Tuning a minibinder against an Acinetobacter spore coat protein U domain

The starting design is a 65-residue, three-helix minibinder with no reliably predicted way of sitting on its target, a spore coat protein U domain-containing protein from Acinetobacter. Every structure and binding verdict here comes from computation, not experiment.

Target: MKILIKTAVFTAVLLGSGLTQAATTTASIPMGVEVPKSCTFSNVSTGIVVPEDGTKATGAFTLMCNTGSFWVEYTANSSANGSTYLTSANGTKLKTNMNVAPITGYTVPFNGFYQHGFIGFYGIPVNAFFEVGLQSPITATTEAGVYTDTLNMNVTY

Starting binder: GLVDDPEGEFFFEHQLYELALRSEEEVEETIRQAMRDAKTEAQRRFVRAAARKVRALRRELRAAQ

Predicted complex (target, then binder):
């Protein structure tokens, strides 16, 4: 038990003689609860079909943390030399244009890595968005296959 | 820029305005917690820059009142 001592001063104004002073005794019982740090994803897009004609598709995440700050990193599994791709099992690549929006109203070009901090978002949802489109439309000569990538959002809190 | 991305700096300023409207105690505790949680030099630079901008915004807001 931690005891906090407060100095109590009694002043008596006396005419004549005699002085009276009261004693004080203190005890303290500390109480508390620990709330662990947490960050939670919700409303995560399950999958995005990228249009063959080069128009863009959109994906979304919602992130909420109970901390005063957190750091978010975006990576793409199929990126190289400042470009992003959809890649087939054969290693054939289709170049994409990607943008990330770590919060509504703020969008940046994405070349395979991006990071940003958030401060002051105690329990406030962050709606992150991304968009992806082929740089060139699919044609009759495009090699057959399933072309994929994955956007990763890593949160440090 | 404030971070590794000039567009992040713009976004960051809008975010900091809302933080600057909170009490001084809330602002300073948020900054202290952010410094405790920073794991890299880039994160520490980000927090220090955020702290400077928030404090500057708070001075401007007080001067306008």
């Amino acid at each position: 038990m931690k005891i906090l001592i407060k100095t109590a001063v009694f002043t008596a104004v006396l005419l004549g003689s005699g002085l009276t002073q009261a004693a004080t005794t203190t005890a303290s019982i500390p109480m508390g609860v620990e709330v662990p740090k947490s960050c939670t994803f919700s409303n995560v897009s399950t999958g995005i079909v990228v249009p063959e004609d080069g128009t863009k598709a959109t994906g979304a995440f919602t992130l909420m943390c109970n901390t005063g700050s957190f750091w978010v990193e975006y990576t793409a599994n199929s990126s190289a030399n400042g470009s992003t791709y959809l890649t087939s099992a054969n290693g054939t690549k289709l170049k994409t244009n990607m943008n990330v929006a770590p919060i509504t109203g703020y969008t940046v070009p994405f070349n395979g890595f991006y990071q940003h901090g958030f401060i002051g978002f105690y329990g406030i949802p962050v709606n992150a968005f991304f968009e992806v489109g082929l740089q060139s439309p699919i044609t009759a000569t495009t090699e057959a296959g399933v072309y994929t990538d994955t956007l990763n959002m890593n949160v440090t809190y | 820029g404030l971070v590794d991305d000039p567009e992040g700096e713009f976004f960051f300023e809008h975010q900091l305005y809302e933080l600057a409207l909170r009490s001084e105690e809330e602002v300073e505790e948020t900054i202290r917690q952010a410094m405790r949680d920073a794991k890299t030099e880039a994160q520490r630079r980000f927090v220090r820059a955020a702290a400077r901008k928030v404090r500057a915004l708070r001075r401007e807001l007080r001067a306008a009142q």

The first mutant is Q33K, on the binder's second helix, where Gln33 has no contacts that can be trusted. Predicted binding strength seems higher than for the starting design. The binder now settles into place, though Lys33 only grazes the target's Gly68, too little to explain the gain. Q33K becomes the current lead.

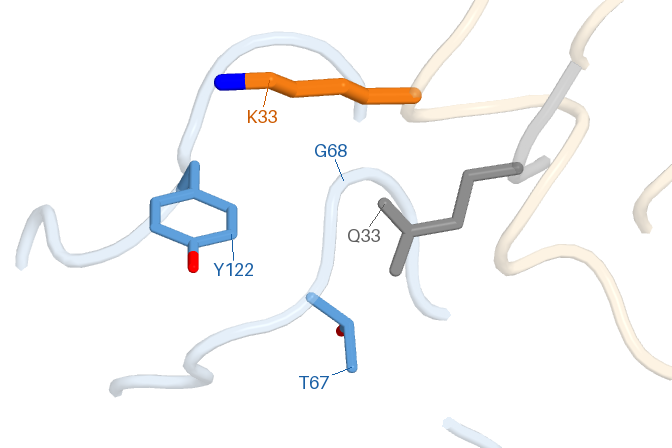
Q33K near the target's Thr67, Gly68 and Tyr122, with the old side chain gray, the new one orange and target residues blue. Throughout, dashed lines are the polar contacts of just the one model drawn; a bond that most other predictions lack is treated as absent in the text.

A38R changes a loop alanine that brushes the target's Ser69. This mutant is predicted to bind far less strongly than the current lead. No reliable pose remains, perhaps because a long, charged arginine is hard to accommodate here.

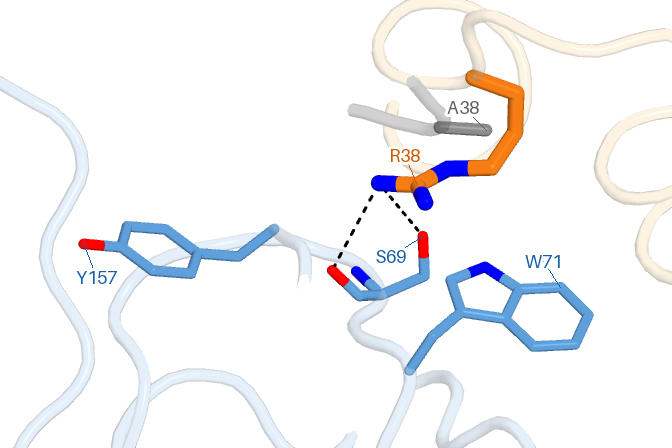
A38R with the target's Ser69, Trp71 and Tyr157.

Q15E comes paired with A34G. Gln15, on the first helix, rests against the target's Phe118, Ile119 and Phe121 and hydrogen bonds to the Ile119 backbone. Ala34, on the second, also touches Ile119, and its backbone bonds to the target's Ser69. Under this pair, modelled affinity goes down sharply, and the pose becomes uncertain. Glutamate lacks glutamine's donor group and glycine loosens helices, so either could be responsible.

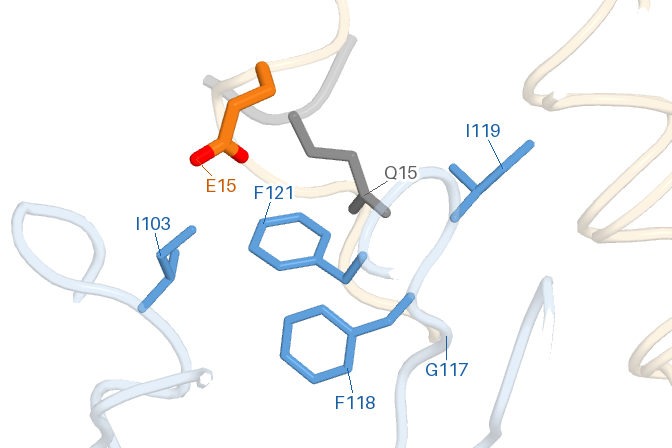
Q15E laid onto the earlier pose, by the target's Phe118, Ile119 and Phe121.

F11L alters a first-helix ring that just reaches the target's Tyr106. Should it be made, recognition is expected to continue about unaltered. Leu11 nestles against the target's Pro102, Ile103 and His116, and the binder's Gln15 gains a bond to the target's Gly117 backbone. Either hydrophobic side chain seems to serve, and Phe11 stays.

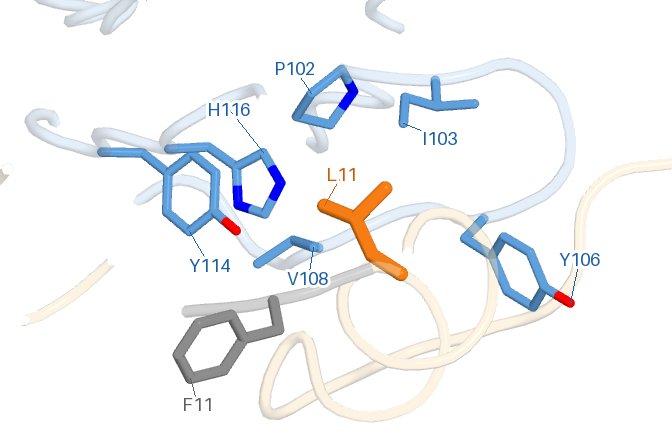
F11L, with the old binder laid onto the new pose, by the target's Pro102, Ile103 and His116.

A34P replaces the alanine lying against the target's Ser69 and Ile119. Applied to this binder, it is predicted to be very detrimental. The binder has no dependable placement, plausibly because proline distorts the helix where it meets the target.

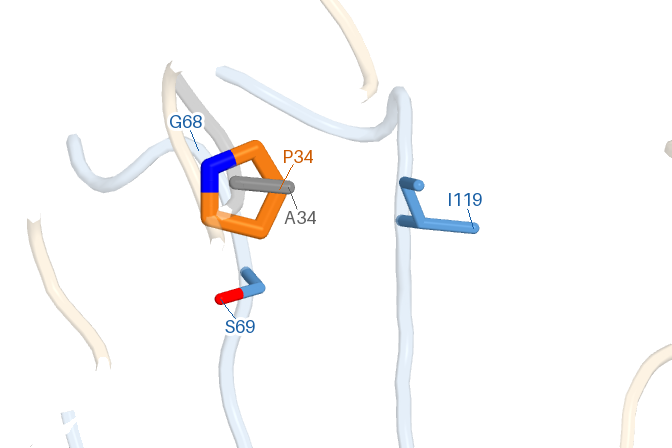
A34P laid onto the earlier pose, near the target's Gly68, Ser69 and Ile119.

Next come K33E and K39L together. Lys33 skims the target's Gly68, while Lys39, in a loop, lies along the target's Thr156 and Tyr157 and bonds to the latter's backbone. Computed binding strength seems lower than for the current lead. The pose is again unresolved, and the effects of reversing one charge and removing another cannot be separated.

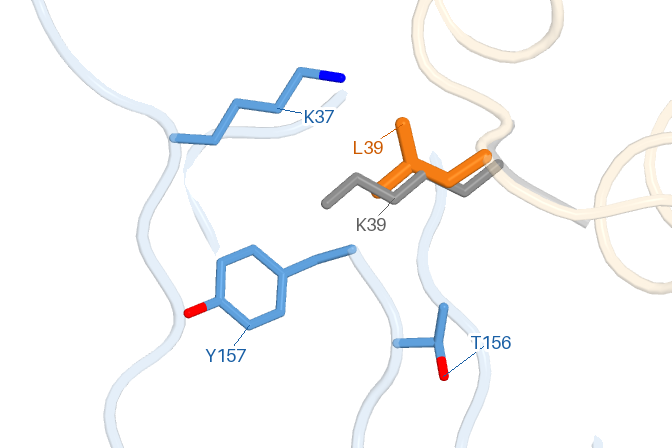
K39L laid onto the earlier pose, with the target's Lys37, Thr156 and Tyr157.

A38H revisits the alanine beside the target's Ser69. The mutant is modelled to bind about as strongly as the current lead. His38 hydrogen bonds to Ser69 and leans on the target's Phe70 and Thr156, but the binder shifts, gaining contacts through Leu19, Arg22 and Thr30 and losing some through Phe12 and Ala34. It looks like an even trade, and Ala38 stays.

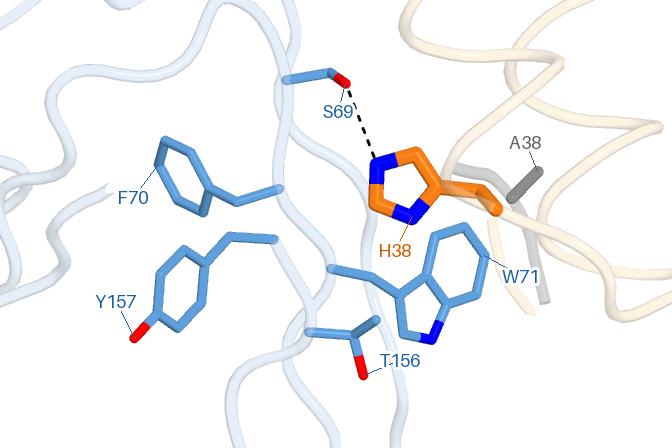
A38H, with the old binder laid onto the new pose, by the target's Ser69, Phe70 and Thr156.

F10L is combined with A34D. Phe10, on the first helix, lightly touches the target's His116 and Gly117, and Ala34 sits on the target's Ile119. With both mutations, predicted affinity falls steeply. No convincing pose emerges; a carboxylate against isoleucine is a plausible cause, though it is not tested alone.

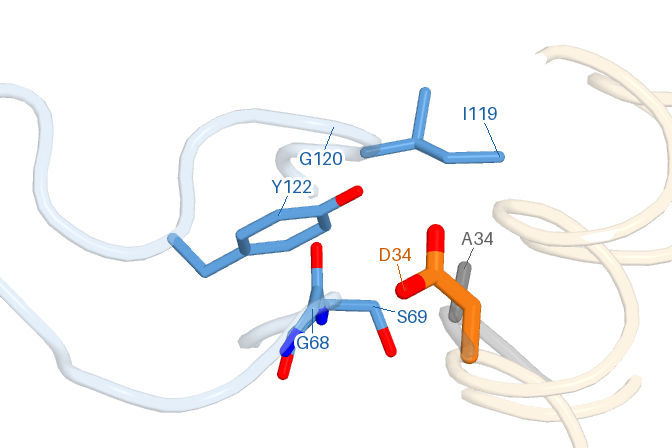
A34D near the target's Ser69, Ile119 and Gly120.

K39R swaps the lysine on the target's Thr156 and Tyr157 for another long cation. Recognition should, by prediction, stay about the same. Arg39 keeps both the packing and the backbone bond, as suits a conservative change. Elsewhere the binder's Phe10 and His14 engage the target's Tyr106, while its Phe12 leaves the target's Phe118. The current lead keeps Lys39.

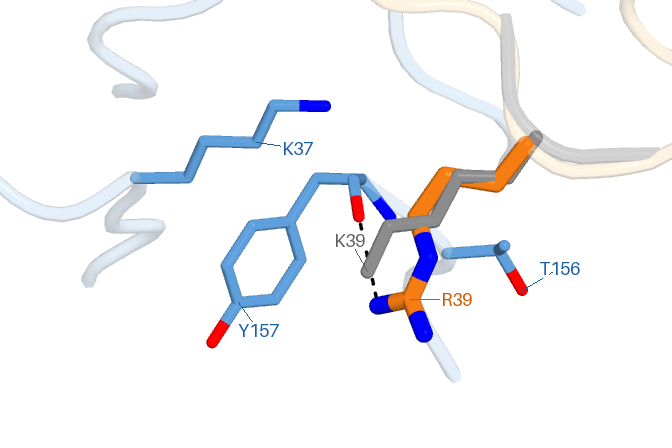
K39R with the target's Lys37, Thr156 and Tyr157.

F46I changes a third-helix ring that lies across the target's Trp71, Gly117, Phe118 and Ile119. It is predicted to be detrimental to binding. The pose is no longer well defined, suggesting that a shorter, branched side chain cannot cover this patch as a flat aromatic does.

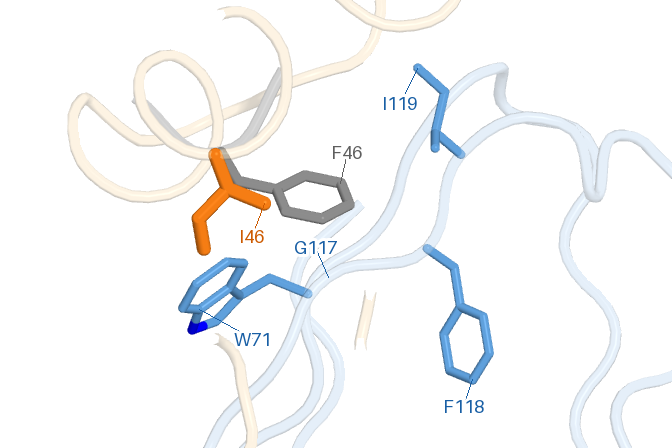
F46I laid onto the earlier pose, with the target's Trp71, Gly117, Phe118 and Ile119.

F10M and A34I again alter the ring near the target's His116 and the alanine on the target's Ile119. Binding strength seems far lower in the model than for the current lead, and no firm pose is found. Every mutant replacing Ala34 has fared badly, hinting that a small, helix-friendly residue fits best, but only proline was tried by itself.

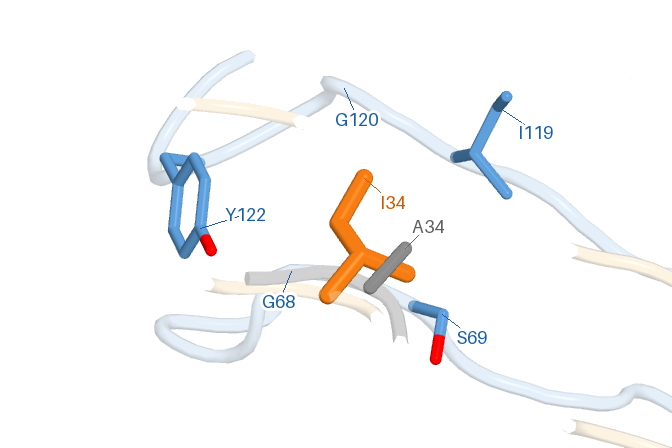
A34I near the target's Ser69, Ile119 and Gly120.

F10K changes only that ring at the edge of the target's His116 and Gly117. This mutant is predicted to bind far more strongly than the current lead. Lys10 merely grazes the target's Tyr106, but the binder's Leu2 now lies on the target's Asn99, Thr107 and Pro109, while its Phe12 leaves the target's Phe118. The benefit may be indirect, with a flexible polar residue letting the N-terminus settle. The current lead now carries Q33K and F10K.

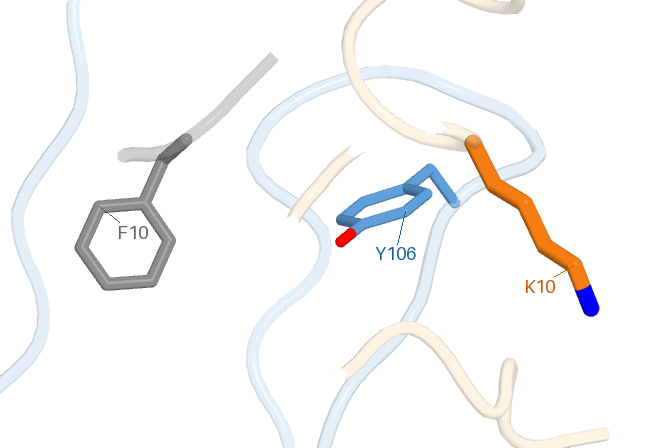
F10K, with the old binder laid onto the new pose, beside the target's Tyr106.

L2K and V3E both fall in the N-terminal tail. Leu2 covers the target's Asn99 and Thr107 through Pro109; Val3 touches the target's Tyr106 and pairs backbone to backbone with its Thr107. Under these mutations, expected affinity goes down. Lys2 finds no lasting contact and Glu3 touches the target's Pro109 instead, so charges probably suit this stretch poorly.

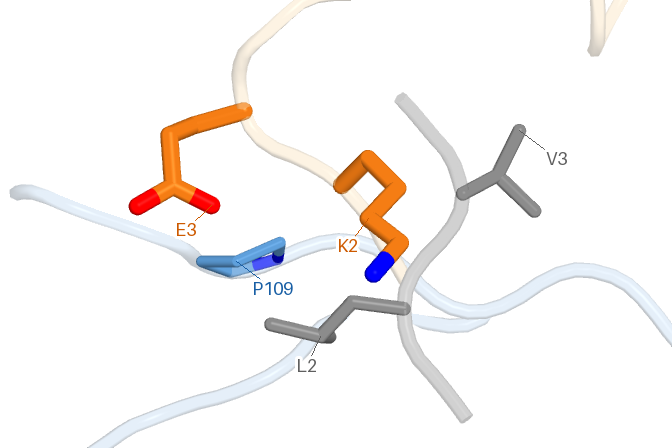
L2K and V3E, with the old binder laid onto the new pose, near the target's Pro109.

K39M removes the charge from the side chain on the target's Thr156 and Tyr157. Should it be made, recognition is predicted to deteriorate greatly. Met39 only brushes the target's Lys37 and Tyr157, the bond to Tyr157 is gone, and the binder's Leu2 loses its grip. Poorer seating of the loop may contribute in this background.

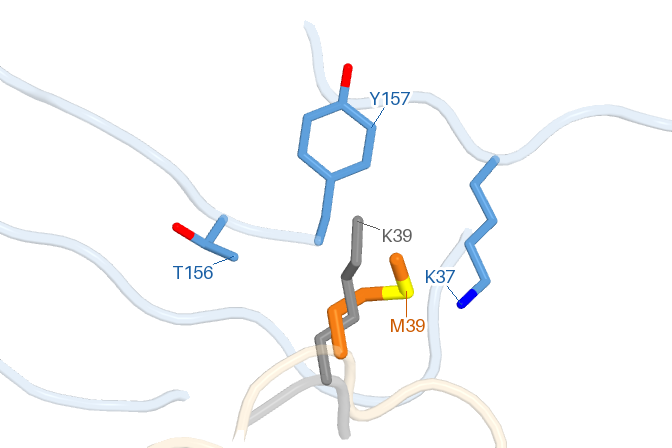
K39M with the target's Lys37, Thr156 and Tyr157.

L2M changes the leucine on the target's Asn99 and Thr107 through Pro109. Applied to the current lead, it is predicted to harm binding. Met2 touches the same residues, so the contacts don't explain the drop.

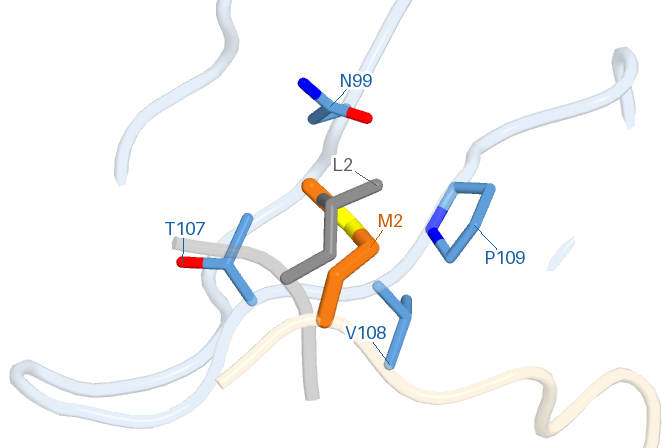
L2M with the target's Asn99, Thr107, Val108 and Pro109.

V3L arrives with D5E. Both old tail residues touch the target's Tyr106, with Asp5 hydrogen bonding to it and Val3 to the target's Thr107 backbone. Predicted binding strength seems lower than for the current lead. Neither replacement holds a contact, and the binder's Leu2 moves to the target's Tyr114 and His116. The longer side chains may put the tail out of register.

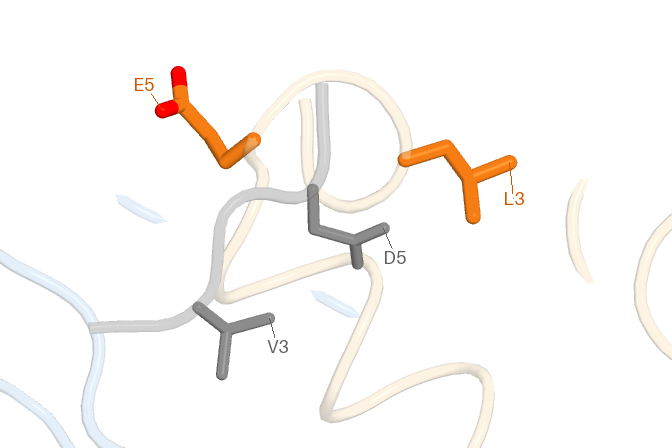
V3L and D5E, with the old binder laid onto the new pose and no target residue close enough to draw.

H14K replaces a first-helix histidine that fits against the target's loop from Ile103 to Tyr106 and bonds to the Thr104 backbone. The mutant is computed to bind much less strongly than the current lead. Lys14 retains only Tyr106, and the binder's Leu2 loses contacts too. A compact ring that both packs and hydrogen bonds apparently suits this loop better.

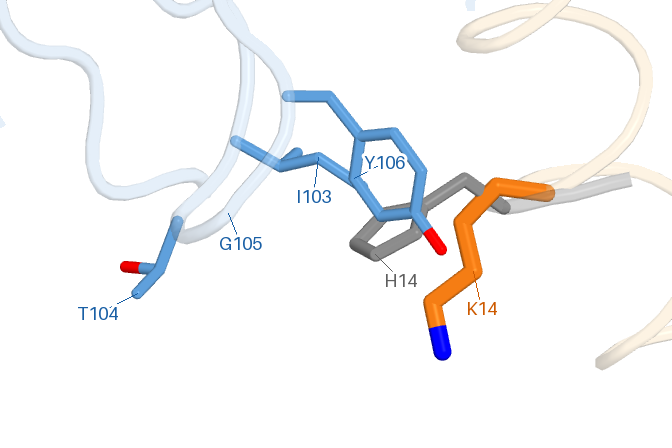
H14K with the target's Ile103, Thr104, Gly105 and Tyr106.

D37Q neutralizes a second-helix aspartate that forms a salt bridge with the target's Lys37, touches its Thr67 and bonds to its Gly68 backbone. Modelled affinity goes down heavily. The pose shifts, with Gln37 bonding to the target's Ser69 and resting on its Trp71, and the binder's Leu2 is dislodged. The new bonds seem a poor substitute for the charge pair.

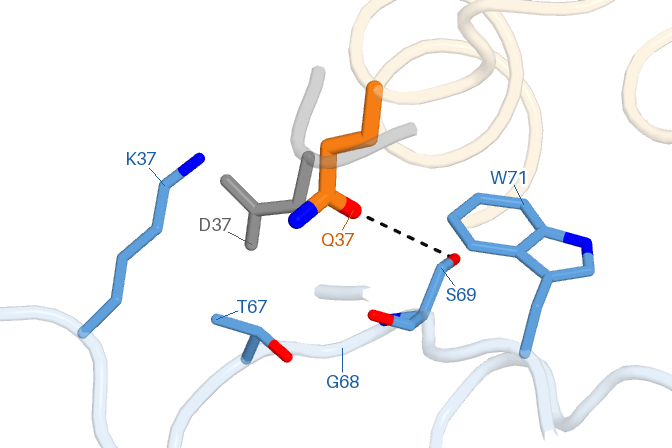
D37Q with the target's Lys37, Thr67, Gly68, Ser69 and Trp71.

L16V is paired with K39M. Leu16, on the first helix, touches the target's Ile119, and Lys39 holds the target's Thr156 and Tyr157. Should both be made, recognition is predicted to improve. Val16 has no persistent contact, while Met39 packs against Thr156 and Tyr157 without the hydrogen bond. The binder's Glu7, Lys10 and Phe11 gain packing on the target's Val108, Tyr106 and Phe118 respectively, and its Leu2 lets go. Since K39M alone fared so badly, L16V makes the difference in this background, perhaps by letting the helices reseat. Both are kept.

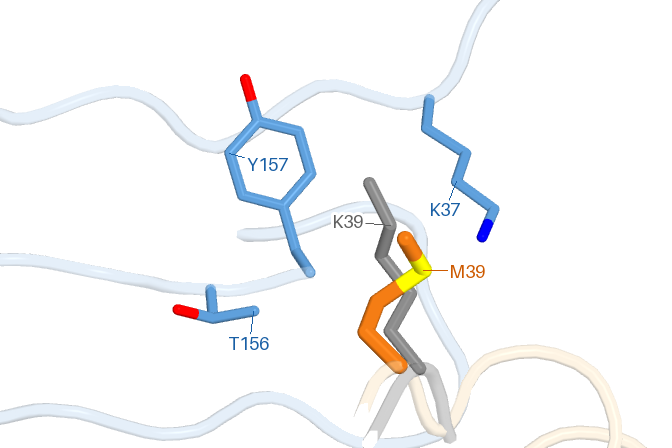
K39M in the double mutant, with the target's Lys37, Thr156 and Tyr157.

That double mutant is the best design overall, carrying F10K, L16V, Q33K and K39M. It has a confidently modelled interface and is predicted to bind far better than the start.

Final binder: GLVDDPEGEKFFEHQVYELALRSEEEVEETIRKAMRDAMTEAQRRFVRAAARKVRALRRELRAAQ

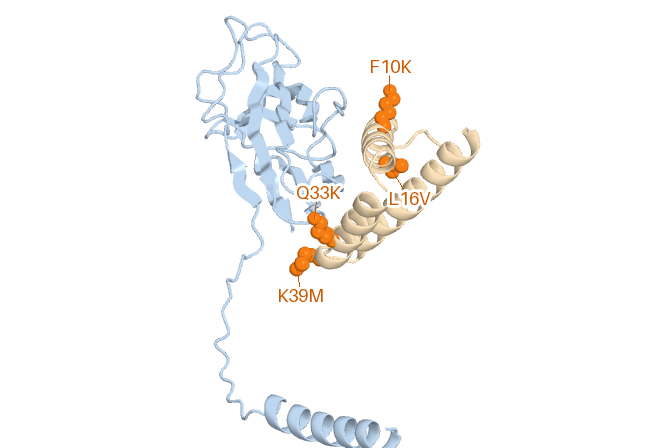
The final complex, target pale blue and binder pale orange, with side chains that differ from the start as orange spheres.

The predictions favor a binder that covers the target's Trp71 and Gly117 to Ile119 with an aromatic at position 46, alongside a small Ala34 and a Gln15 that bonds to the target backbone. The target's loop around Ile103 and Tyr106 is best met by histidine at 14, phenylalanine or leucine at 11, and lysine rather than phenylalanine at 10. Aspartate at 37 is favored opposite the target's Lys37, and lysine over glutamine at 33. Against the target's Thr156 and Tyr157, position 39 takes a long side chain, either lysine, arginine or, with Val16, methionine.

The same predictions argue against proline and probably other replacements at 34, arginine at 38, isoleucine at 46, lysine at 14 and losing the charge at 37. None of the tail mutants helped either, although the final interface does without the tail.